# Mutating an antibody Fv against a bacterial transcriptional regulator

The target is a transcriptional regulator from Bacteria candidate phyla, possibly a single domain of it.

Target sequence: MSEFNEFIDLTYSIKDRALLEDFLIGITTPKERLELVQRIKIMKRLIAGDPQQQIASDLGVGIATITRGSKELSQGRFKVLKELA

Starting Fv, numbered sequentially along each chain (H: marks heavy-chain residues and L: light-chain residues; target residues have no prefix): VH: DVQLQESGPSLVKPSQTLSLTCSVTGDSVSKGRWSWIRKFPGNRLEYMGFVHSNGYTGYNPSLKSRISITRDTSKNQYYLDLNSVTTEDTATYYCANGKPEYWGQGTLVTVSA VL: DIVLTQSPATLSVTPGNSVSLSCRASQSISDFLHWYQQKSHESPRLLIKYASLSISGIPSRFSGSGSGTDFTLSINSVETEDFGMYFCQQNNQGPWTFGGGTKLEIK

Every structure and every change in binding described here is a prediction, not a measurement.

## L:Ser30 to Gly

This mutant's predicted affinity is far lower than that of the starting design, our first template. L:Ser30, in CDR-L1, only grazes the target's Lys41, yet with glycine there the complex cannot be placed reliably. So faint a contact does not explain the drop, though glycine may make the loop too flexible. The serine stays.

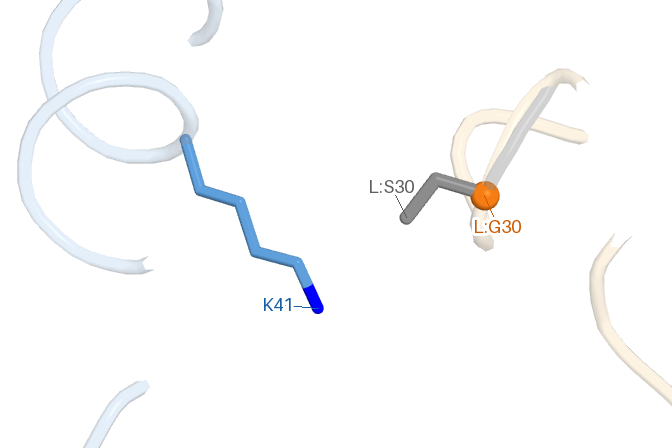
L:Ser30 to Gly near Lys41, overlaid on the template's pose, with the old side chain gray, the new one orange and target residues blue. These views use one predicted model apiece and draw its polar contacts as dashes; the text counts only contacts that most of the models share.

## L:Asn92 to Trp

L:Asn92 to Trp probably makes a better binder. In CDR-L3, the asparagine hydrogen-bonds to Lys44 through both backbone and side chain. Tryptophan keeps the backbone bond and lies against the lysine, whose long aliphatic stem is a good partner for an aromatic ring. Elsewhere, H:Phe50 now meets Leu84 and L:Phe32 reaches Arg45, so the gain plausibly comes from a snugger fit overall. This mutant becomes the template.

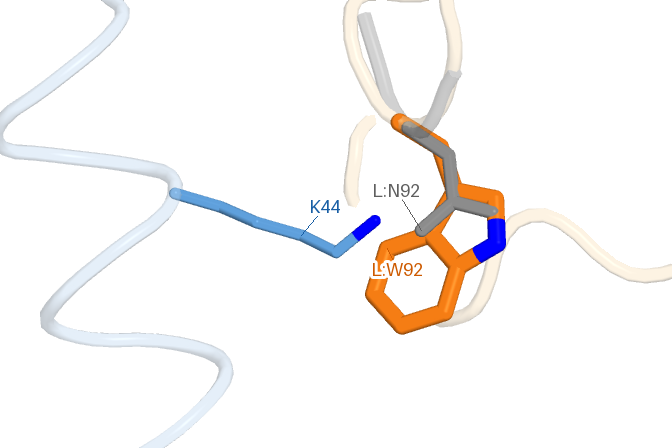
L:Asn92 to Trp beside Lys44.

## L:Trp92 to Ser

L:Trp92 to Ser is likely a large setback. Serine hydrogen-bonds to Lys44 much as asparagine did, but the ring's packing is gone and the pose shifts. H:Phe50 leaves Leu84, H:Pro61 leaves Ala85, and L:Phe32 leaves Arg45. With both small polar residues trailing tryptophan, I infer that covering this lysine is worth more than another hydrogen bond to it. We keep L:Trp92.

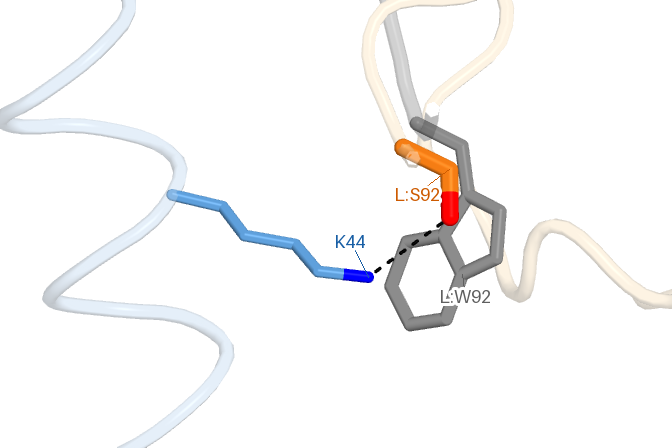
L:Trp92 to Ser beside Lys44.

## H:His52 to Val, H:Thr57 to Asn, L:Phe32 to Tyr and L:Tyr50 to Asn

These mutations yield a binder expected to grip the target far less firmly than the template, and no dependable pose emerges. In the template, H:His52 of CDR-H2 rests against Ile47 and hydrogen-bonds to the backbone of Leu46 and Ile47, while H:Thr57 has no lasting contact. L:Phe32 lies across Lys41, Lys44 and Arg45, and L:Tyr50 of CDR-L2 covers Arg45 and Asp50, hydrogen-bonding to the latter. Changing so many rings at once may undo much of that fit, but no single mutation can be blamed. None is kept.

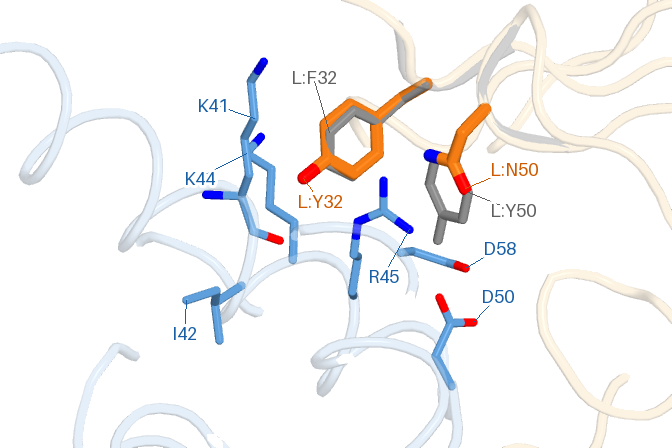
L:Phe32 to Tyr and L:Tyr50 to Asn, overlaid on the template's pose near Lys41, Lys44, Arg45 and Asp50.

## H:Gly58 to Phe

When H:Gly58 to Phe is modeled, the complex is destabilized. This CDR-H2 glycine just brushes Leu84; the phenylalanine, in a shifted pose, just brushes Pro51. H:Arg33 trades its hydrogen bond to the Ile47 backbone for one to the Ala48 backbone and a salt bridge with Asp50. Meanwhile H:His52 loses the Leu46 backbone and H:Phe50 loses Leu84. The ring seems to displace the binder without finding much surface of its own, and the glycine stays.

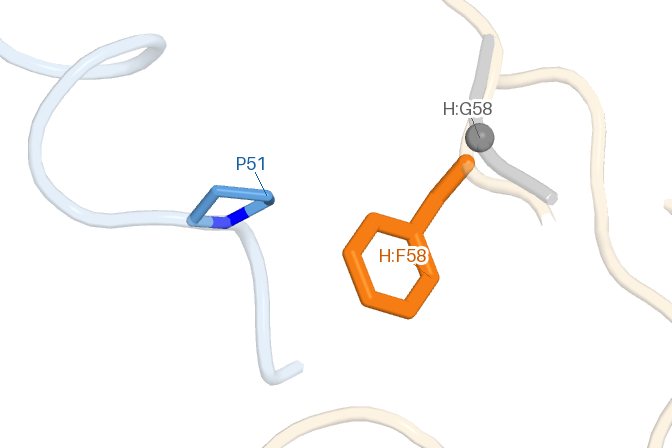
H:Gly58 to Phe near Pro51, with the template overlaid on the mutant's pose.

## L:Tyr50 to Trp

Predicted affinity is far lower than the template's. Tyrosine offers a ring to Arg45 and Asp50 and a hydroxyl suited to the aspartate. Tryptophan is bulkier and lacks that hydroxyl, either of which could matter, but this mutant gives no trustworthy pose in which to check. The template is unchanged.

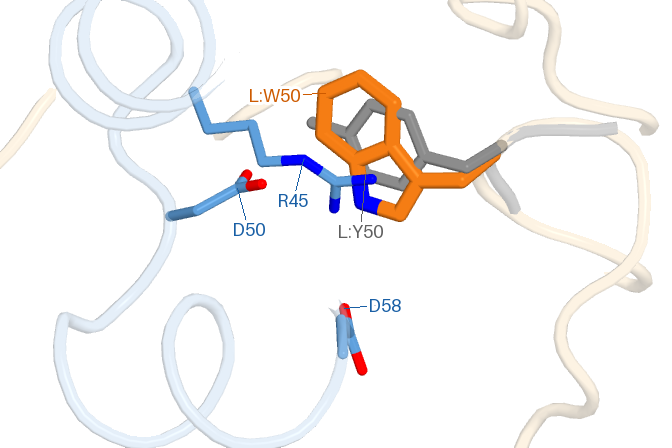
L:Tyr50 to Trp, overlaid on the template's pose among Arg45, Asp50 and Asp58.

## H:Gly98 to Asn

This is probably a better binder. H:Gly98, in CDR-H3, makes only glancing contact with Ala48. Asparagine settles against Gly49, in the loop just past that helix, and hydrogen-bonds to its backbone. A target glycine leaves its main chain accessible, which suits a short amide, and that apparently outweighs the loss of the contact between H:Pro61 and Ala85. The mutant is our new template.

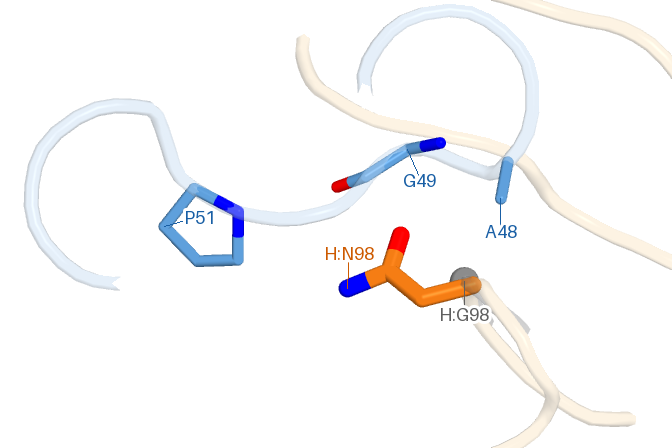
H:Gly98 to Asn beside Ala48, Gly49 and Pro51.

## L:Leu53 to Arg

L:Leu53 to Arg is likely a setback. The CDR-L2 leucine simply leans on Asp58. Arginine keeps that contact and adds a salt bridge and a hydrogen bond to the aspartate's backbone, which looks attractive. However, L:Lys49 loses its own salt bridge to Asp58, and the new positive charge sits close to Arg45. My reading is that the mutant swaps one ion pair for another while taking on some repulsion. Leucine stays.

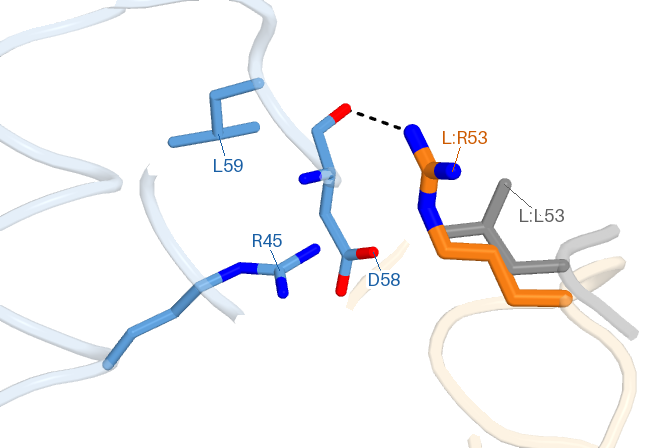
L:Leu53 to Arg near Arg45, Asp58 and Leu59.

## H:His52 to Phe, H:Asn54 to Asp, H:Tyr56 to Asp and L:Gln93 to Arg

This set yields a binder predicted to hold the target more firmly than the template. H:Phe52 gives up the histidine's backbone hydrogen bonds but touches Leu73 as well as Ile47, a natural hydrophobic match. H:Asn54 hardly reached Leu73, whereas H:Asp54 forms a salt bridge with Lys82. H:Asp56 keeps the tyrosine's contact with that lysine and also pairs with its charge. L:Arg93 has only a tenuous contact with Leu84, against which the glutamine used to sit.

The CDR-H2 changes look the likeliest source of the gain, although no mutation is tested alone. All four enter the template.

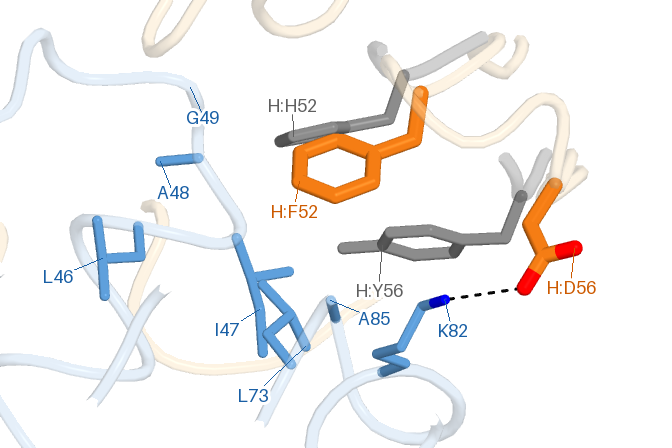
H:His52 to Phe and H:Tyr56 to Asp, with Ile47, Leu73 and Lys82 among the surrounding target residues.

## H:Ser30 to Thr

In the modeled complex, H:Ser30 to Thr leaves stability essentially unaffected. Neither residue at this CDR-H1 position keeps in touch with the target, so the added methyl presumably has nothing to act on. The template retains serine.

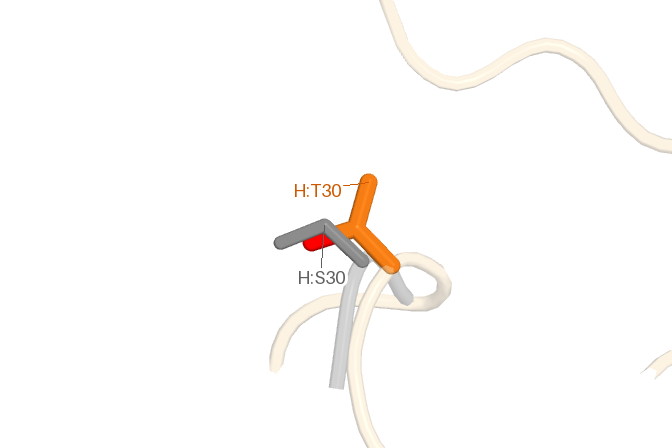
H:Ser30 to Thr, with no target residue near enough to show.

## H:Asp54 to Tyr, H:Asp56 to Glu, L:Arg93 to Lys and L:Trp96 to Ala

Here the computed affinity falls far below the template's. H:Tyr54 abandons the salt bridge with Lys82 and lies against Ser74, while H:Glu56 preserves both the packing and the ion pair with Lys82. L:Lys93 loses the arginine's marginal contact with Leu84. L:Ala96 cannot reach Ala48 as the tryptophan did, and H:Glu101 ends up near the like charge of Asp50. I suspect the missing ring and salt bridge most, but the effects cannot be separated. The set is dropped.

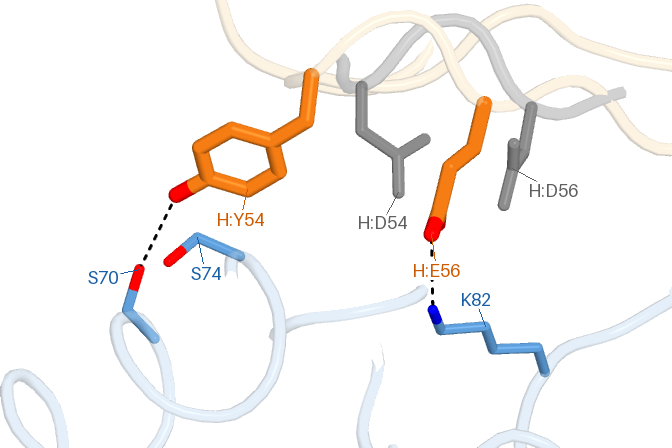
H:Asp56 to Glu and H:Asp54 to Tyr near Ser70, Ser74 and Lys82.

## H:Asp54 to Gly, H:Asp56 to Tyr, H:Asn98 to Gly and L:Trp92 to Ser

This is probably a much worse binder. Lys82 loses its acidic partners, although H:Tyr56 lies against it and hydrogen-bonds to its backbone. H:Gly98 gives up Gly49 and merely skims Ala48. L:Ser92 again replaces packing against Lys44 with a hydrogen bond, and L:Phe32 again leaves Arg45. At Lys41, a hydrogen bond from L:Ser30 gives way to a salt bridge from L:Asp31, and L:Trp96 picks up Ala85. Those additions apparently cannot offset undoing so much of the earlier gains, and the template stands.

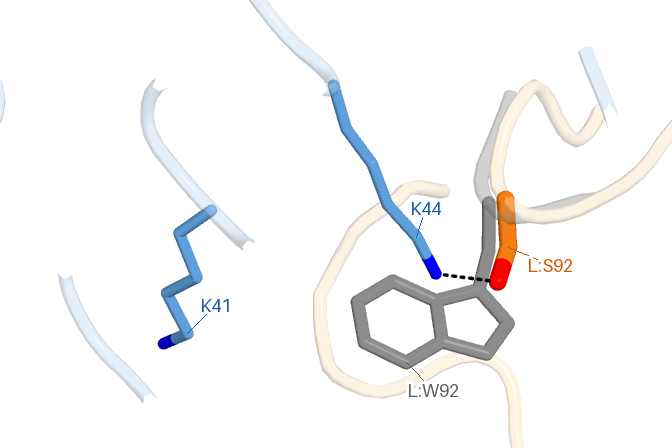
L:Trp92 to Ser near Lys41 and Lys44.

## L:Leu53 to Ile

L:Leu53 to Ile is likely a wash. Isoleucine rests against Asp58 as leucine does. Taken with the arginine mutant, this suggests that a medium, uncharged side chain serves here and that its branching matters little. We keep leucine.

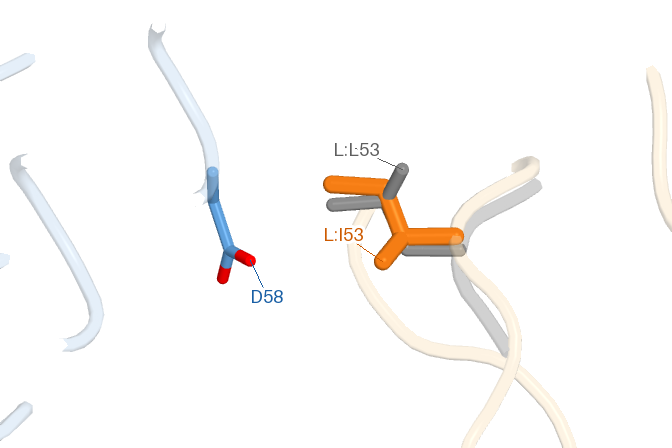
L:Leu53 to Ile against Asp58.

## L:Tyr50 to Trp

On the current template, this mutation yields a binder expected to grip less firmly. This time there is a pose to inspect. Tryptophan still covers Arg45 and Asp50, but the hydrogen bond to Asp50 is gone, as is the salt bridge from H:Lys99 to the same residue. A larger ring seems a poor trade for polar contact with this aspartate, so tyrosine stays.

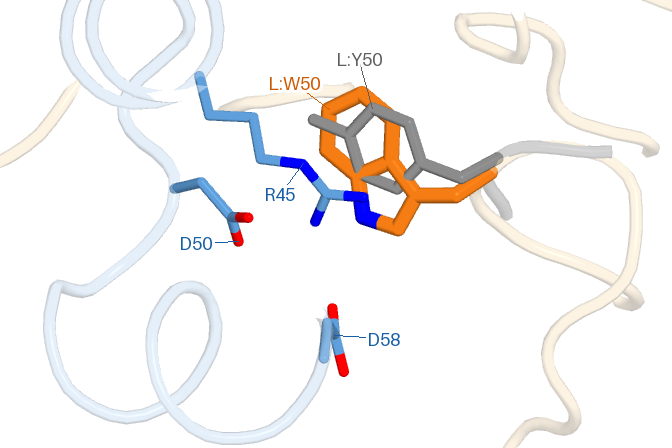
L:Tyr50 to Trp among Arg45, Asp50 and Asp58.

## L:Lys49 to Arg

When L:Lys49 to Arg is modeled, the complex is about as stable as before. This framework position keeps its salt bridge with Asp58. The arginine also contacts Gln54 but approaches the positive Arg45, and those effects may cancel. Lysine is retained.

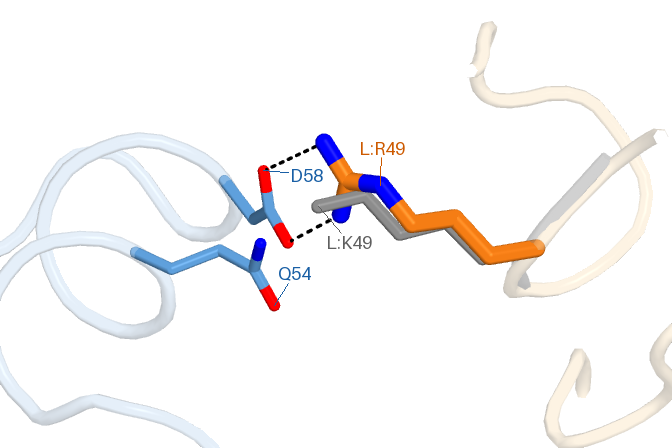
L:Lys49 to Arg beside Gln54 and Asp58.

## H:Lys99 to Asn

Predicted affinity is similar to the template's, even though this CDR-H3 position loses its salt bridge with Asp50 and the asparagine only brushes Ala48 and Asp50. The ion pair may be worth little once the cost of shedding water is paid. That would also point to the hydroxyl or fit of L:Tyr50, more than to this bridge, as what the tryptophan mutant lacks. The template keeps lysine.

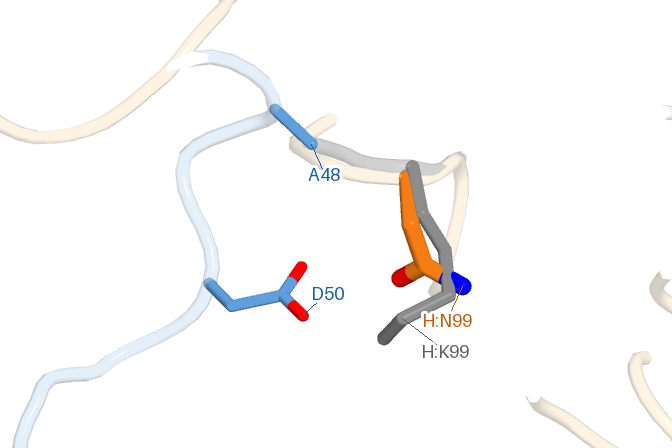
H:Lys99 to Asn near Ala48 and Asp50.

## What this target wants from a binder

The best design carries H:His52 to Phe, H:Asn54 to Asp, H:Tyr56 to Asp, H:Gly98 to Asn, L:Asn92 to Trp and L:Gln93 to Arg. It is predicted to bind far better than the starting Fv, with a confidently modeled interface.

Final sequence: VH: DVQLQESGPSLVKPSQTLSLTCSVTGDSVSKGRWSWIRKFPGNRLEYMGFVFSDGDTGYNPSLKSRISITRDTSKNQYYLDLNSVTTEDTATYYCANNKPEYWGQGTLVTVSA VL: DIVLTQSPATLSVTPGNSVSLSCRASQSISDFLHWYQQKSHESPRLLIKYASLSISGIPSRFSGSGSGTDFTLSINSVETEDFGMYFCQQNWRGPWTFGGGTKLEIK

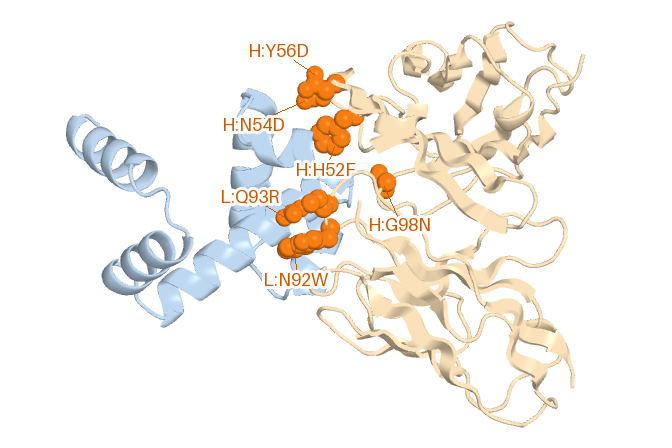
The final complex, with the target pale blue, the binder pale orange and side chains that differ from the start as orange spheres.

The predictions favor aromatic cover for the basic helix bearing Lys41, Lys44 and Arg45. Tryptophan at L:92 is the best-supported choice, alongside L:Phe32 and L:Tyr50, which also hydrogen-bonds to Asp50. At the end of that helix and in the following loop, they favor a short amide at H:98 to meet the Gly49 backbone. H:Arg33 holds the Ile47 backbone and L:Trp96 covers Ala48, though neither is tested alone.

In CDR-H2, the favored arrangement is a hydrophobic ring at H:52 against Ile47 and Leu73, with acids at H:54 and H:56 facing Lys82, on evidence from combined mutations only. Asp58 appears best served by lysine or arginine at L:49 and an aliphatic neighbor at L:53. The charge at H:99 seems dispensable.

The predictions argue against glycine at L:30, a small polar residue at L:92, tryptophan at L:50, a bulky ring at H:58, and a competing positive charge at L:53.